# Mutations in a minibinder directed at a Rhizobium 2'-5' RNA ligase family protein

A tryptophan in a surface loop marks the site, which it shares with tyrosines, arginines and an aspartate. The target is a 2'-5' RNA ligase family protein from an unclassified Rhizobium, possibly a single domain of it, and the binder is a helical protein of 81 residues. All structures and binding changes here come from computational assessment of predicted interfaces, and none is measured.

Target sequence: MILTARLPEQDLAFFDGLRRIHFPPGRNHVTAHLTVFYRVSDWHLSTIHQLLEVVASSHSPMQASTTGIWHLGSGVAFTLDSPELERIRGVLREKFEPWLSPEDKQGWRPHITIQNGADRARVAASYAAVTAAFQPRLLSITGLDLWTYRGGPWRAEGSFAFSDNDHLGTVGST

Starting binder: MTAEEEALELIRELVEGILSGDRERIERAAVALVWMGDLDPIRAVMRRYLAESGFSREEARRIFERASEALDRVDREIEYD

This is the structural model for those sequences.
């Protein structure tokens, strides 16, 4: 399973626009996303789902900002800063530890990819153009999303909204 | 379906791909299995499946080795976006 942080559509639209420009033809198969864990064990889905419900319900929507451009070797990404999301990831990492890949137990560098699978010349051109246009951007993070893969499109397994900014629940309360 | 039931379906696809020499079938099954996150339970289910499938011990060992090689290769080559 993959765990992603949820951004509003208006925040994702900027990165999806860059994916349409910079991904090689026929390589842009998914929308822009912020990965929290790359490979969480499917064998513990029920427990992971329950833990995500609890953690998400105890946090408000938070912010992230873009901090720079990262050269991925075969692509380009935006780097992010979000101290509160990093703390939440730390809590989840401790709870999920026996179910995480070794890579997910390492240091985390949050990013949004706008190009991958490109040749060296294309990456160099995209990195230069995106770096030259870079301005810090404020983003919202509104929840967590859990995904599985079975050979087709990624399947939504769970959606976990952060609380306290949902207008549906705000009639005279927090 | 349970994770074990989904893994068994994909393991059957992987083994059938190996027996038929169908590279695309092998690749699709191996990628899906690797994304399940933990290869140890996948290998355990596969050993049980092969032991119950009527193969000779030598044939089951060879299929298991080829399947494990495909899983290990995909696990090393999987791209994170």
């Amino acid at each position: 399973m993959i765990l992603t942080a949820r951004l509003p559509e208006q925040d994702l639209a900027f990165f999806d626009g860059l994916r349409r420009i910079h991904f090689p033809p026929g390589r842009n198969h998914v929308t822009a996303h912020l990965t929290v864990f790359y490979r969480v064990s499917d064998w513990h889905l029920s427990t992971i789902h329950q833990l995500l419900e609890v953690v998400a319900s105890s946090h408000s929507p938070m912010q992230a900002s873009t901090t720079g451009i990262w050269h991925l070797g075969s692509g380009v990404a935006f780097t992010l800063d979000s101290p509160e999301l990093e703390r939440i990831r730390g809590v989840l990492r401790e709870k999920f530890e026996p179910w995480l890949s070794p890579e997910d137990k390492q240091g985390w560098r949050p990013h949004i990819t706008i190009q991958n699978g490109a040749d060296r010349a294309r990456v160099a051109a995209s990195y230069a153009a995106v770096t030259a246009a870079f301005q810090p951007r404020l983003l919202s993070i509104t929840g967590l999303d859990l995904w599985t893969y079975r050979g087709g499109p990624w399947r939504a397994e769970g959606s976990f909204a952060f609380s306290d900014n949902d207008h549906l629940g705000t009639v005279g309360s927090t | 379906m349970t994770a074990e039931e989904e893994a068994l379906e994909l393991i059957r696809e992987l083994v059938e791909g190996i027996l038929s020499g169908d590279r695309e079938r092998i690749e699709r099954a191996a990628v899906a299995l690797v994304w399940m996150g933990d290869l140890d339970p996948i290998r355990a289910v596969m050993r049980r499946y092969l032991a119950e499938s009527g193969f000779s011990r030598e044939e089951a060992r060879r299929i298991f080795e080829r399947a494990s090689e495909a899983l290990d290769r995909v696990d090393r080559e999987i791209e994170y976006d």

The starting design, which is the first lead, surrounds target Trp43 with Ala3, Ala7, Met36, Pro41 and Ile42. Binder Trp35 lies against target Ile2, Arg39, Tyr149 and Trp154, and binder Glu6 forms salt bridges with target Arg150 and Arg155. Each variant is made from the current lead and compared with it. Mutated positions always belong to the binder.

## 1. Ala7 to Ser and Met36 to Leu

What the Ala7 to Ser, Met36 to Leu variant does to predicted binding is reduce it sharply. No reliable complex emerges. In the lead, Ala7 in helix 1 and Met36 in helix 2 both touch target Trp43, and Met36 shares a backbone hydrogen bond with target Asp42. A polar hydroxyl or a branched side chain may fit poorly beside the indole, but the two effects cannot be separated.

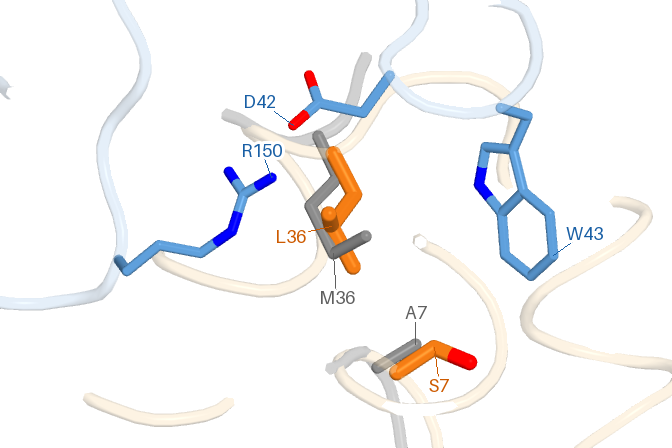
Ala7 to Ser and Met36 to Leu near target Asp42, Trp43 and Arg150, with old side chains gray, new ones orange and target residues blue. Only one of the repeated predictions is pictured each time, with dashes for its possible hydrogen bonds; the discussion ignores those that don't recur across predictions.

## 2. Pro41 to Lys

The Pro41 to Lys variant is judged better than the current lead in predicted binding, and replaces it. Lysine keeps proline's contact with target Trp43, while binder Val34 and Gly37 gain backbone hydrogen bonds to target Arg39 and Trp43. Some contacts lapse, including the backbone bond from binder Trp35 to target Met1, and binder Glu6 now lies near the like-charged target Asp42. Removing proline from helix 3 may let the preceding loop settle against the target.

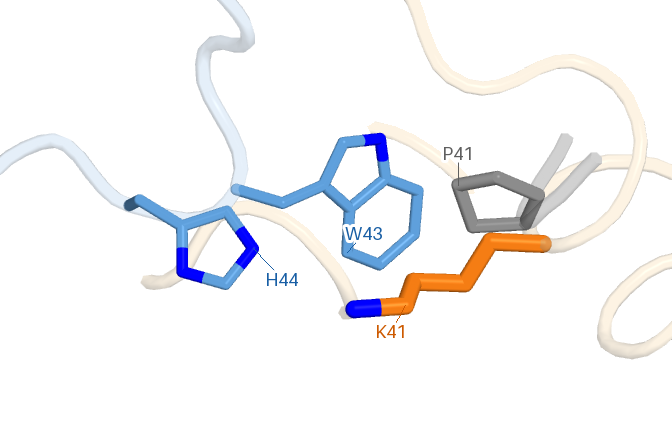
Pro41 to Lys beside target Trp43 and His44.

## 3. Glu6 to Asp and Asp75 to Ala

Glu6 to Asp with Asp75 to Ala is flagged for a predicted loss of affinity. The shorter acid in helix 1 still pairs with target Arg150 and also reaches Arg155. Alanine in helix 4, however, gives up the salt bridge to target Arg39. That loss is the likelier cause, although neither mutation is tested alone.

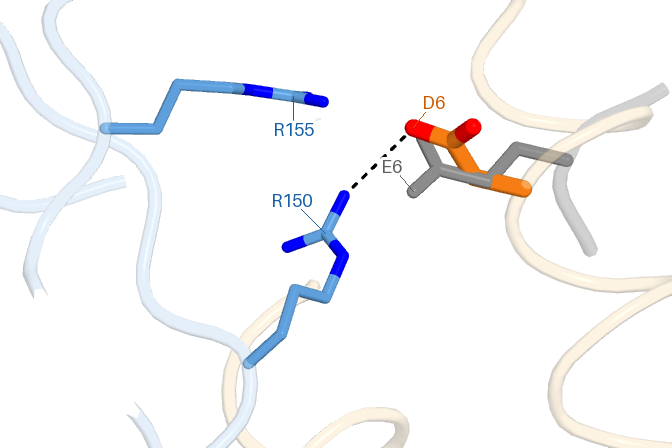
Glu6 to Asp beside target Arg150 and Arg155.

## 4. Glu6 to Pro and Val34 to Leu

The effect of Glu6 to Pro with Val34 to Leu is a large fall in predicted binding. Proline touches target Arg150 but cannot form a salt bridge, and it may distort helix 1. In helix 2, Leu34 rests against target Arg39 without the backbone hydrogen bond that Val34 makes. New contacts elsewhere evidently do not compensate.

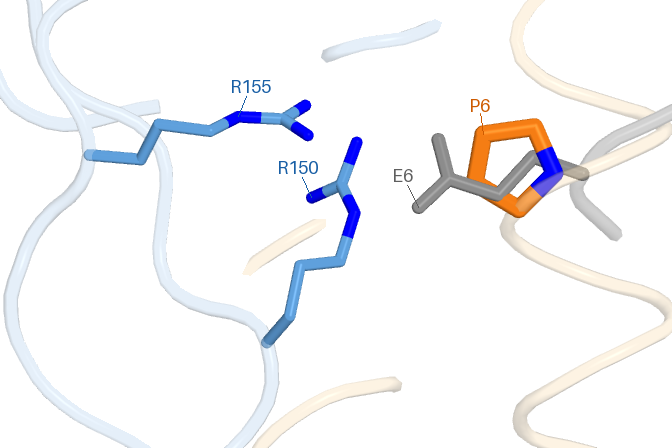
Glu6 to Pro with target Arg150 and Arg155.

## 5. Asp38 to Tyr

The Asp38 to Tyr variant is computed to bind far worse than the current lead. The aspartate, in the loop after helix 2, only grazes target Ser41 and Trp43. Tyrosine lies against both, reaches target His44 and hydrogen-bonds to the backbone of target Pro98. These richer contacts do not explain the result; the loop itself may depend on a small polar residue.

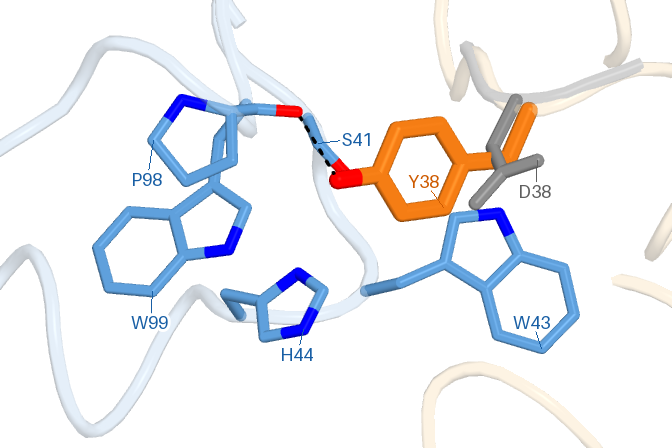
Asp38 to Tyr among target Ser41, Trp43, His44, Pro98 and Trp99.

## 6. Ala32 to Arg and Ile42 to Thr

For Ala32 to Arg with Ile42 to Thr, the prediction signals lower affinity. Ala32 in helix 2 sits against target Arg150. Arginine gains a salt bridge to target Asp42 and a hydrogen bond to the backbone of target Tyr149, but brings bulk and positive charge up to Arg150. Thr42 in helix 3 retains little of isoleucine's contact with target Trp43. Either change could contribute.

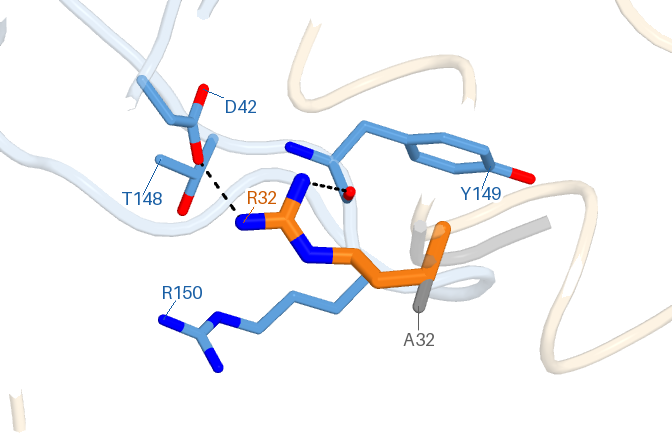
Ala32 to Arg near target Asp42, Tyr149 and Arg150.

## 7. Ala32 to Arg and Trp35 to Arg

What Ala32 to Arg and Trp35 to Arg together do to modelled binding is weaken it greatly. Arg32 again lies near target Arg150, now without a salt bridge. Arg35 keeps contact with target Tyr149 and gains a backbone bond to target Met1, but loses tryptophan's contacts with target Ile2 and Arg39. Added positive charge probably suits this arginine-bearing surface poorly.

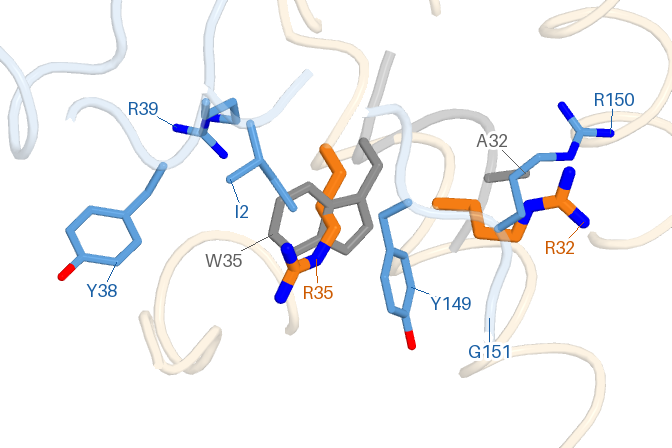
Trp35 to Arg and Ala32 to Arg near target Ile2, Arg39, Tyr149 and Arg150.

## 8. Lys41 to Arg and Tyr80 to Pro

The Lys41 to Arg, Tyr80 to Pro variant is rated far below the current lead in predicted binding. Arginine preserves the contact with target Trp43. In the binder's tail, Tyr80 touches target Tyr38 and Glu103 and hydrogen-bonds to target Arg39, whereas proline keeps only the Tyr38 contact. Binder Val34 also loses its bond to Arg39. The contacts implicate position 80, without isolating it.

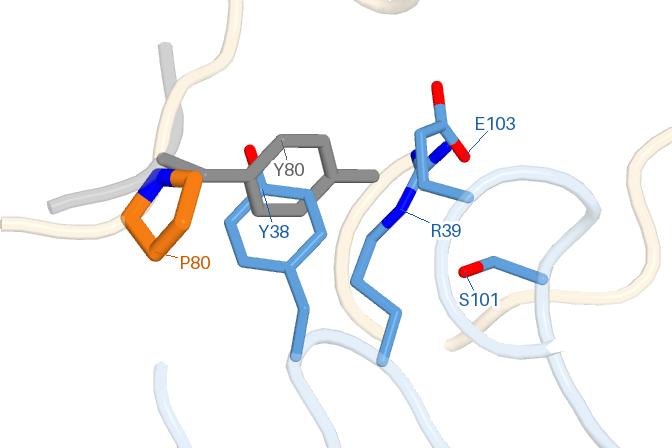
Tyr80 to Pro near target Tyr38, Arg39 and Glu103.

## 9. Ala7 to Asn and Ala32 to Met

Ala7 to Asn with Ala32 to Met is flagged for a large predicted loss of affinity. The binder cannot be placed with confidence. The two alanines face target Trp43 and Arg150 respectively, and larger side chains may prevent helices 1 and 2 from approaching closely.

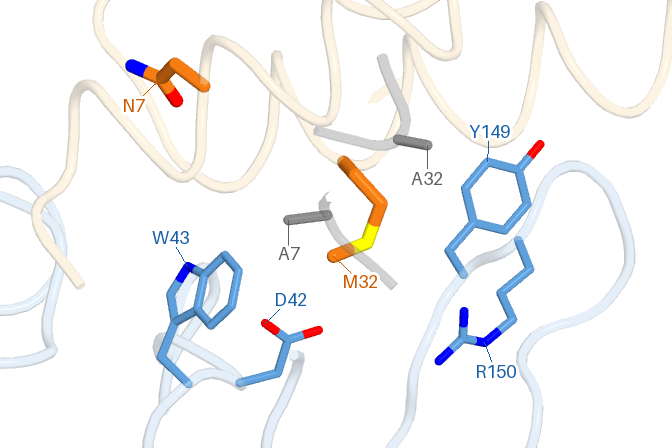
Ala7 to Asn and Ala32 to Met near target Asp42, Trp43, Tyr149 and Arg150.

## 10. Ala32 to Val and Gly37 to Met

Combining Ala32 to Val with Gly37 to Met lowers predicted binding steeply. Again there is no trustworthy complex. Valine adds branching beside target Arg150, and methionine replaces the loop glycine whose backbone bonds to target Trp43. Glycine allows backbone angles that other residues resist, which may matter in this turn.

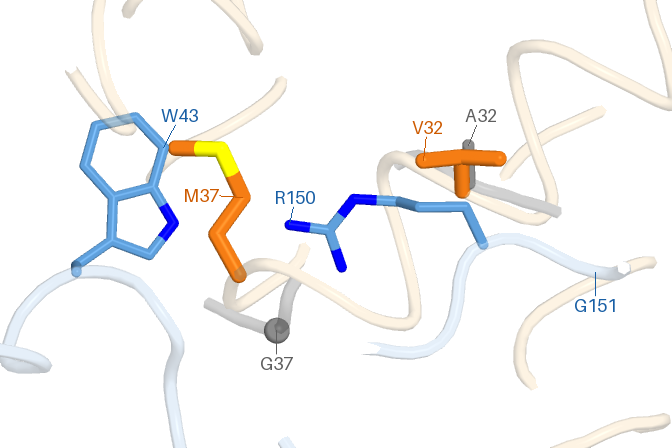
Ala32 to Val and Gly37 to Met, laid onto the earlier design's pose, with target Trp43, Arg150 and Gly151.

## 11. Asp81 to Phe

The Asp81 to Phe variant is judged worse than the current lead in computed binding. The C-terminal aspartate forms a salt bridge with target Arg19 and a hydrogen bond with target His33. Phenylalanine loses both and makes only a backbone hydrogen bond to target Tyr38. In this complex the ring finds no steady packing partner, which probably leaves the polar losses uncompensated.

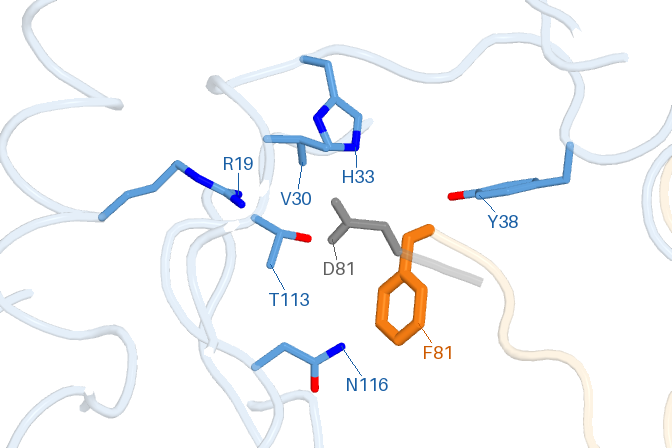
Asp81 to Phe near target Arg19, Val30, His33 and Tyr38.

## 12. Trp35 to Leu

For Trp35 to Leu, the prediction points to much lower affinity. Leucine touches target Tyr149 and Arg150 but does not reach Ile2 or Arg39, and binder Val34 loses its bond to Arg39. Arginine at this position loses the same side-chain contacts, suggesting that the broad indole is needed to span this patch.

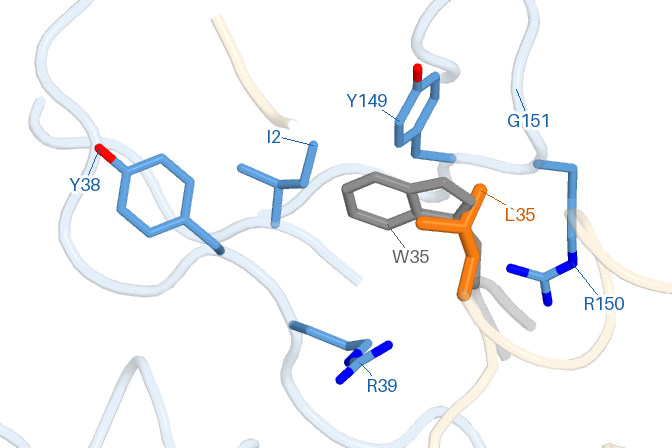
Trp35 to Leu among target Ile2, Arg39, Tyr149 and Arg150.

## 13. Leu10 to Tyr and Asp81 to Phe

What Leu10 to Tyr with Asp81 to Phe does to predicted binding is improve it, and this variant becomes the current lead. Leu10 in helix 1 scarcely reaches target Arg150, whereas tyrosine lies against it, a favorable pairing of aromatic ring and cation. Phe81 now nestles among target Ile2, Val30, Tyr149 and Trp154, with a backbone bond to target Thr35. Since Phe81 alone is predicted to weaken binding, Tyr10 makes the difference in this background. Whether it would help without Phe81 is untested.

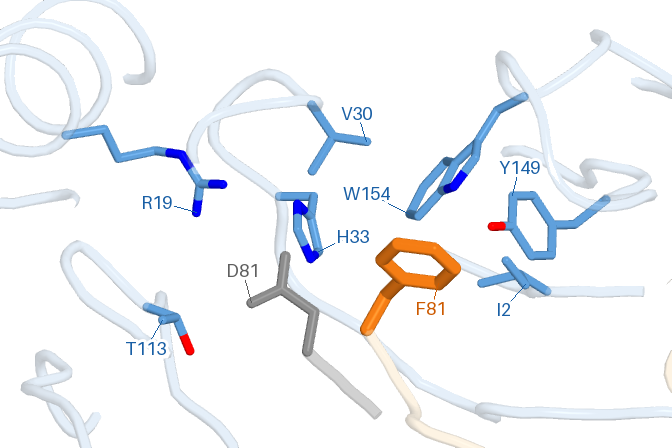
Asp81 to Phe with target Ile2, Arg19, Val30, His33, Tyr149 and Trp154.

## 14. Ala7 to Ile and Gly37 to Ser

The Ala7 to Ile, Gly37 to Ser variant is assessed as far worse than the current lead in predicted binding. The binder shifts, neither new residue keeps a steady target contact, and binder Ala3 and Glu4 also leave target Trp43. As in the earlier variants at these positions, the close fit around that tryptophan seems to need very small residues, though each has been changed only alongside another mutation.

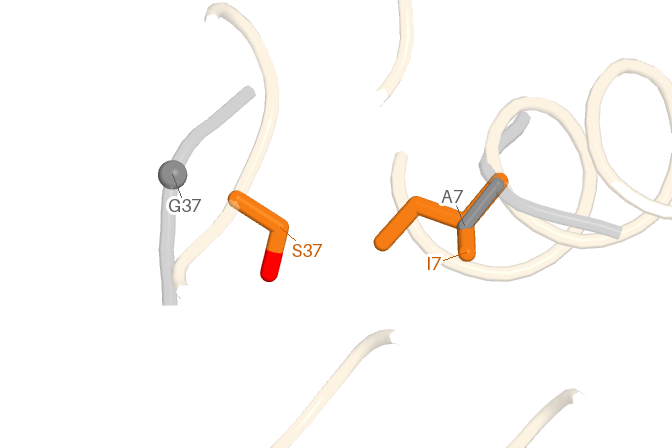
Ala7 to Ile and Gly37 to Ser, with the old binder laid onto the new pose and no target residue near enough to draw.

## 15. Ala32 to Met

Ala32 to Met is flagged for a predicted drop in affinity. Methionine still touches target Arg150, but binder Met36 loses contact with that arginine, and the binder's tail loses contacts with target Arg39 and Thr35. This single mutation supports the inference that position 32 has little spare room.

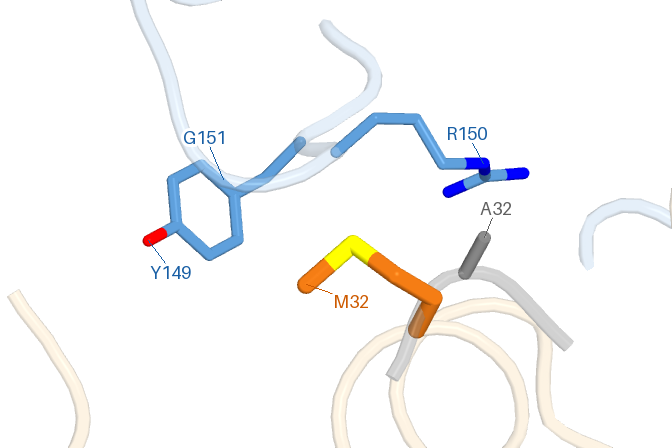
Ala32 to Met beside target Tyr149, Arg150 and Gly151.

## 16. Val31 to Arg and Gly37 to Trp

The effect of Val31 to Arg with Gly37 to Trp is a severe reduction in predicted binding. No dependable arrangement is found. Val31 in helix 2 only brushes target Arg150 and Gly151, so arginine there could meet charge repulsion. Tryptophan meanwhile replaces the glycine beside target Trp43, and either change might dislodge the binder.

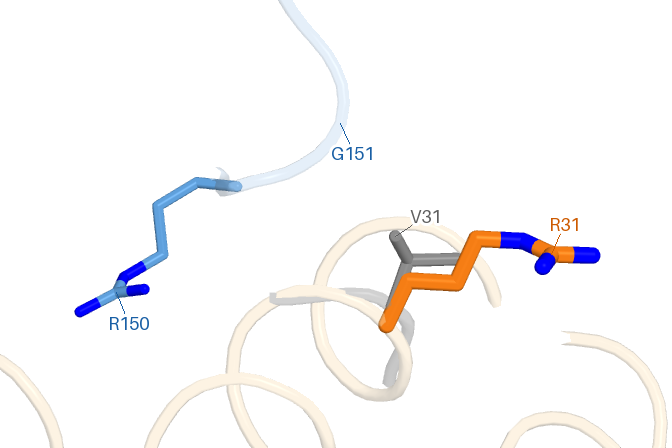
Val31 to Arg, laid onto the earlier design's pose, with target Arg150 and Gly151.

## 17. Glu6 to Val

The Glu6 to Val variant is computed to bind far worse than the current lead. Valine touches target Arg150 and removes the like-charge pairing with target Asp42, but forfeits the salt bridges to target Arg150 and Arg155. Binder Ala32 and Met36 also lose contact with Arg150. Attraction to the arginines appears to outweigh the nearby repulsion.

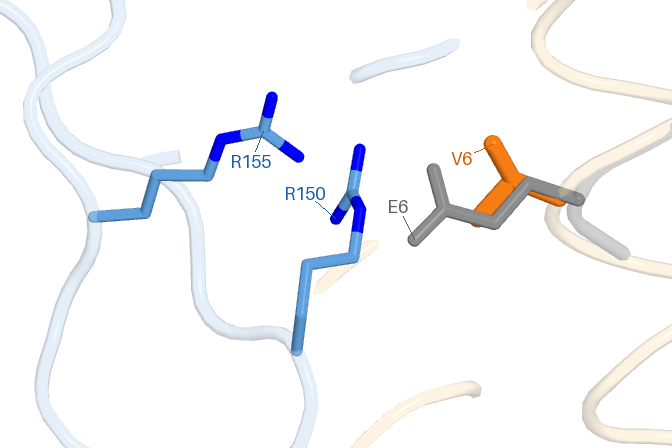
Glu6 to Val beside target Arg150 and Arg155.

## 18. Val31 to Asn and Ile42 to Thr

For Val31 to Asn with Ile42 to Thr, the prediction signals higher affinity, and the variant takes the lead. Asn31 lightly touches target Tyr149, Arg150 and Gly151. Thr42 largely withdraws from target Trp43, which binder Val45 now contacts, while the tail loses some contacts with target Arg39 and Thr35. The contacts do not clearly explain the gain, and neither mutation can take sole credit. Thr42 is at least tolerated here, which casts suspicion on Arg32 in variant 6.

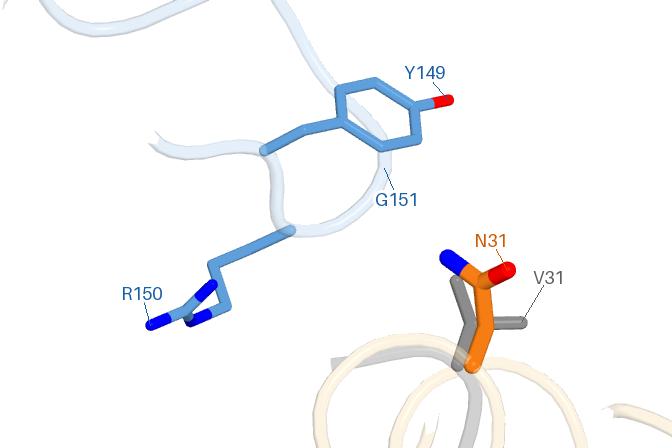
Val31 to Asn near target Tyr149, Arg150 and Gly151.

## The resulting design

Variant 18 is the best overall, with a confidently modelled interface and predicted binding far better than the starting design's. It carries Leu10 to Tyr, Val31 to Asn, Pro41 to Lys, Ile42 to Thr and Asp81 to Phe.

Final binder: MTAEEEALEYIRELVEGILSGDRERIERAANALVWMGDLDKTRAVMRRYLAESGFSREEARRIFERASEALDRVDREIEYF

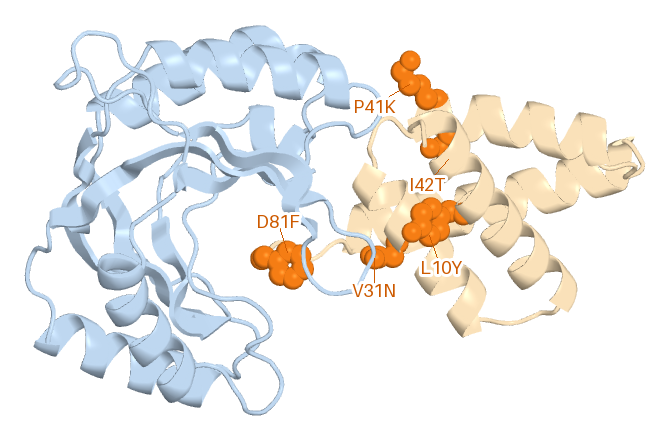
The whole final complex, with the target pale blue, the binder pale orange and side chains that differ from the start as orange spheres.

## What the target wants from a binder

Around target Trp43, the predictions favor a close fit built from binder Ala7, Met36 and Gly37, with aspartate over tyrosine at position 38 and lysine over proline at 41. At target Arg150 and Arg155, they favor an acid at binder position 6, a small alanine at 32 and, with Phe81 present, tyrosine at 10.

Binder Trp35 is preferred for spanning target Ile2, Arg39 and Tyr149. Binder Asp75 and Tyr80 supply further polar contacts to Arg39 and appear worth keeping, though neither is tested alone. Phenylalanine at 81 is favored only alongside Tyr10, where its ring reaches the hydrophobic patch at target Ile2, Val30, Tyr149 and Trp154. Asn31 and Thr42 are favored as a pair.

The predictions argue against enlarging binder positions 7, 32 and 37, removing the charge at 6, replacing Trp35 or placing arginine near target Arg150. Additional contacts alone do not ensure better predicted binding.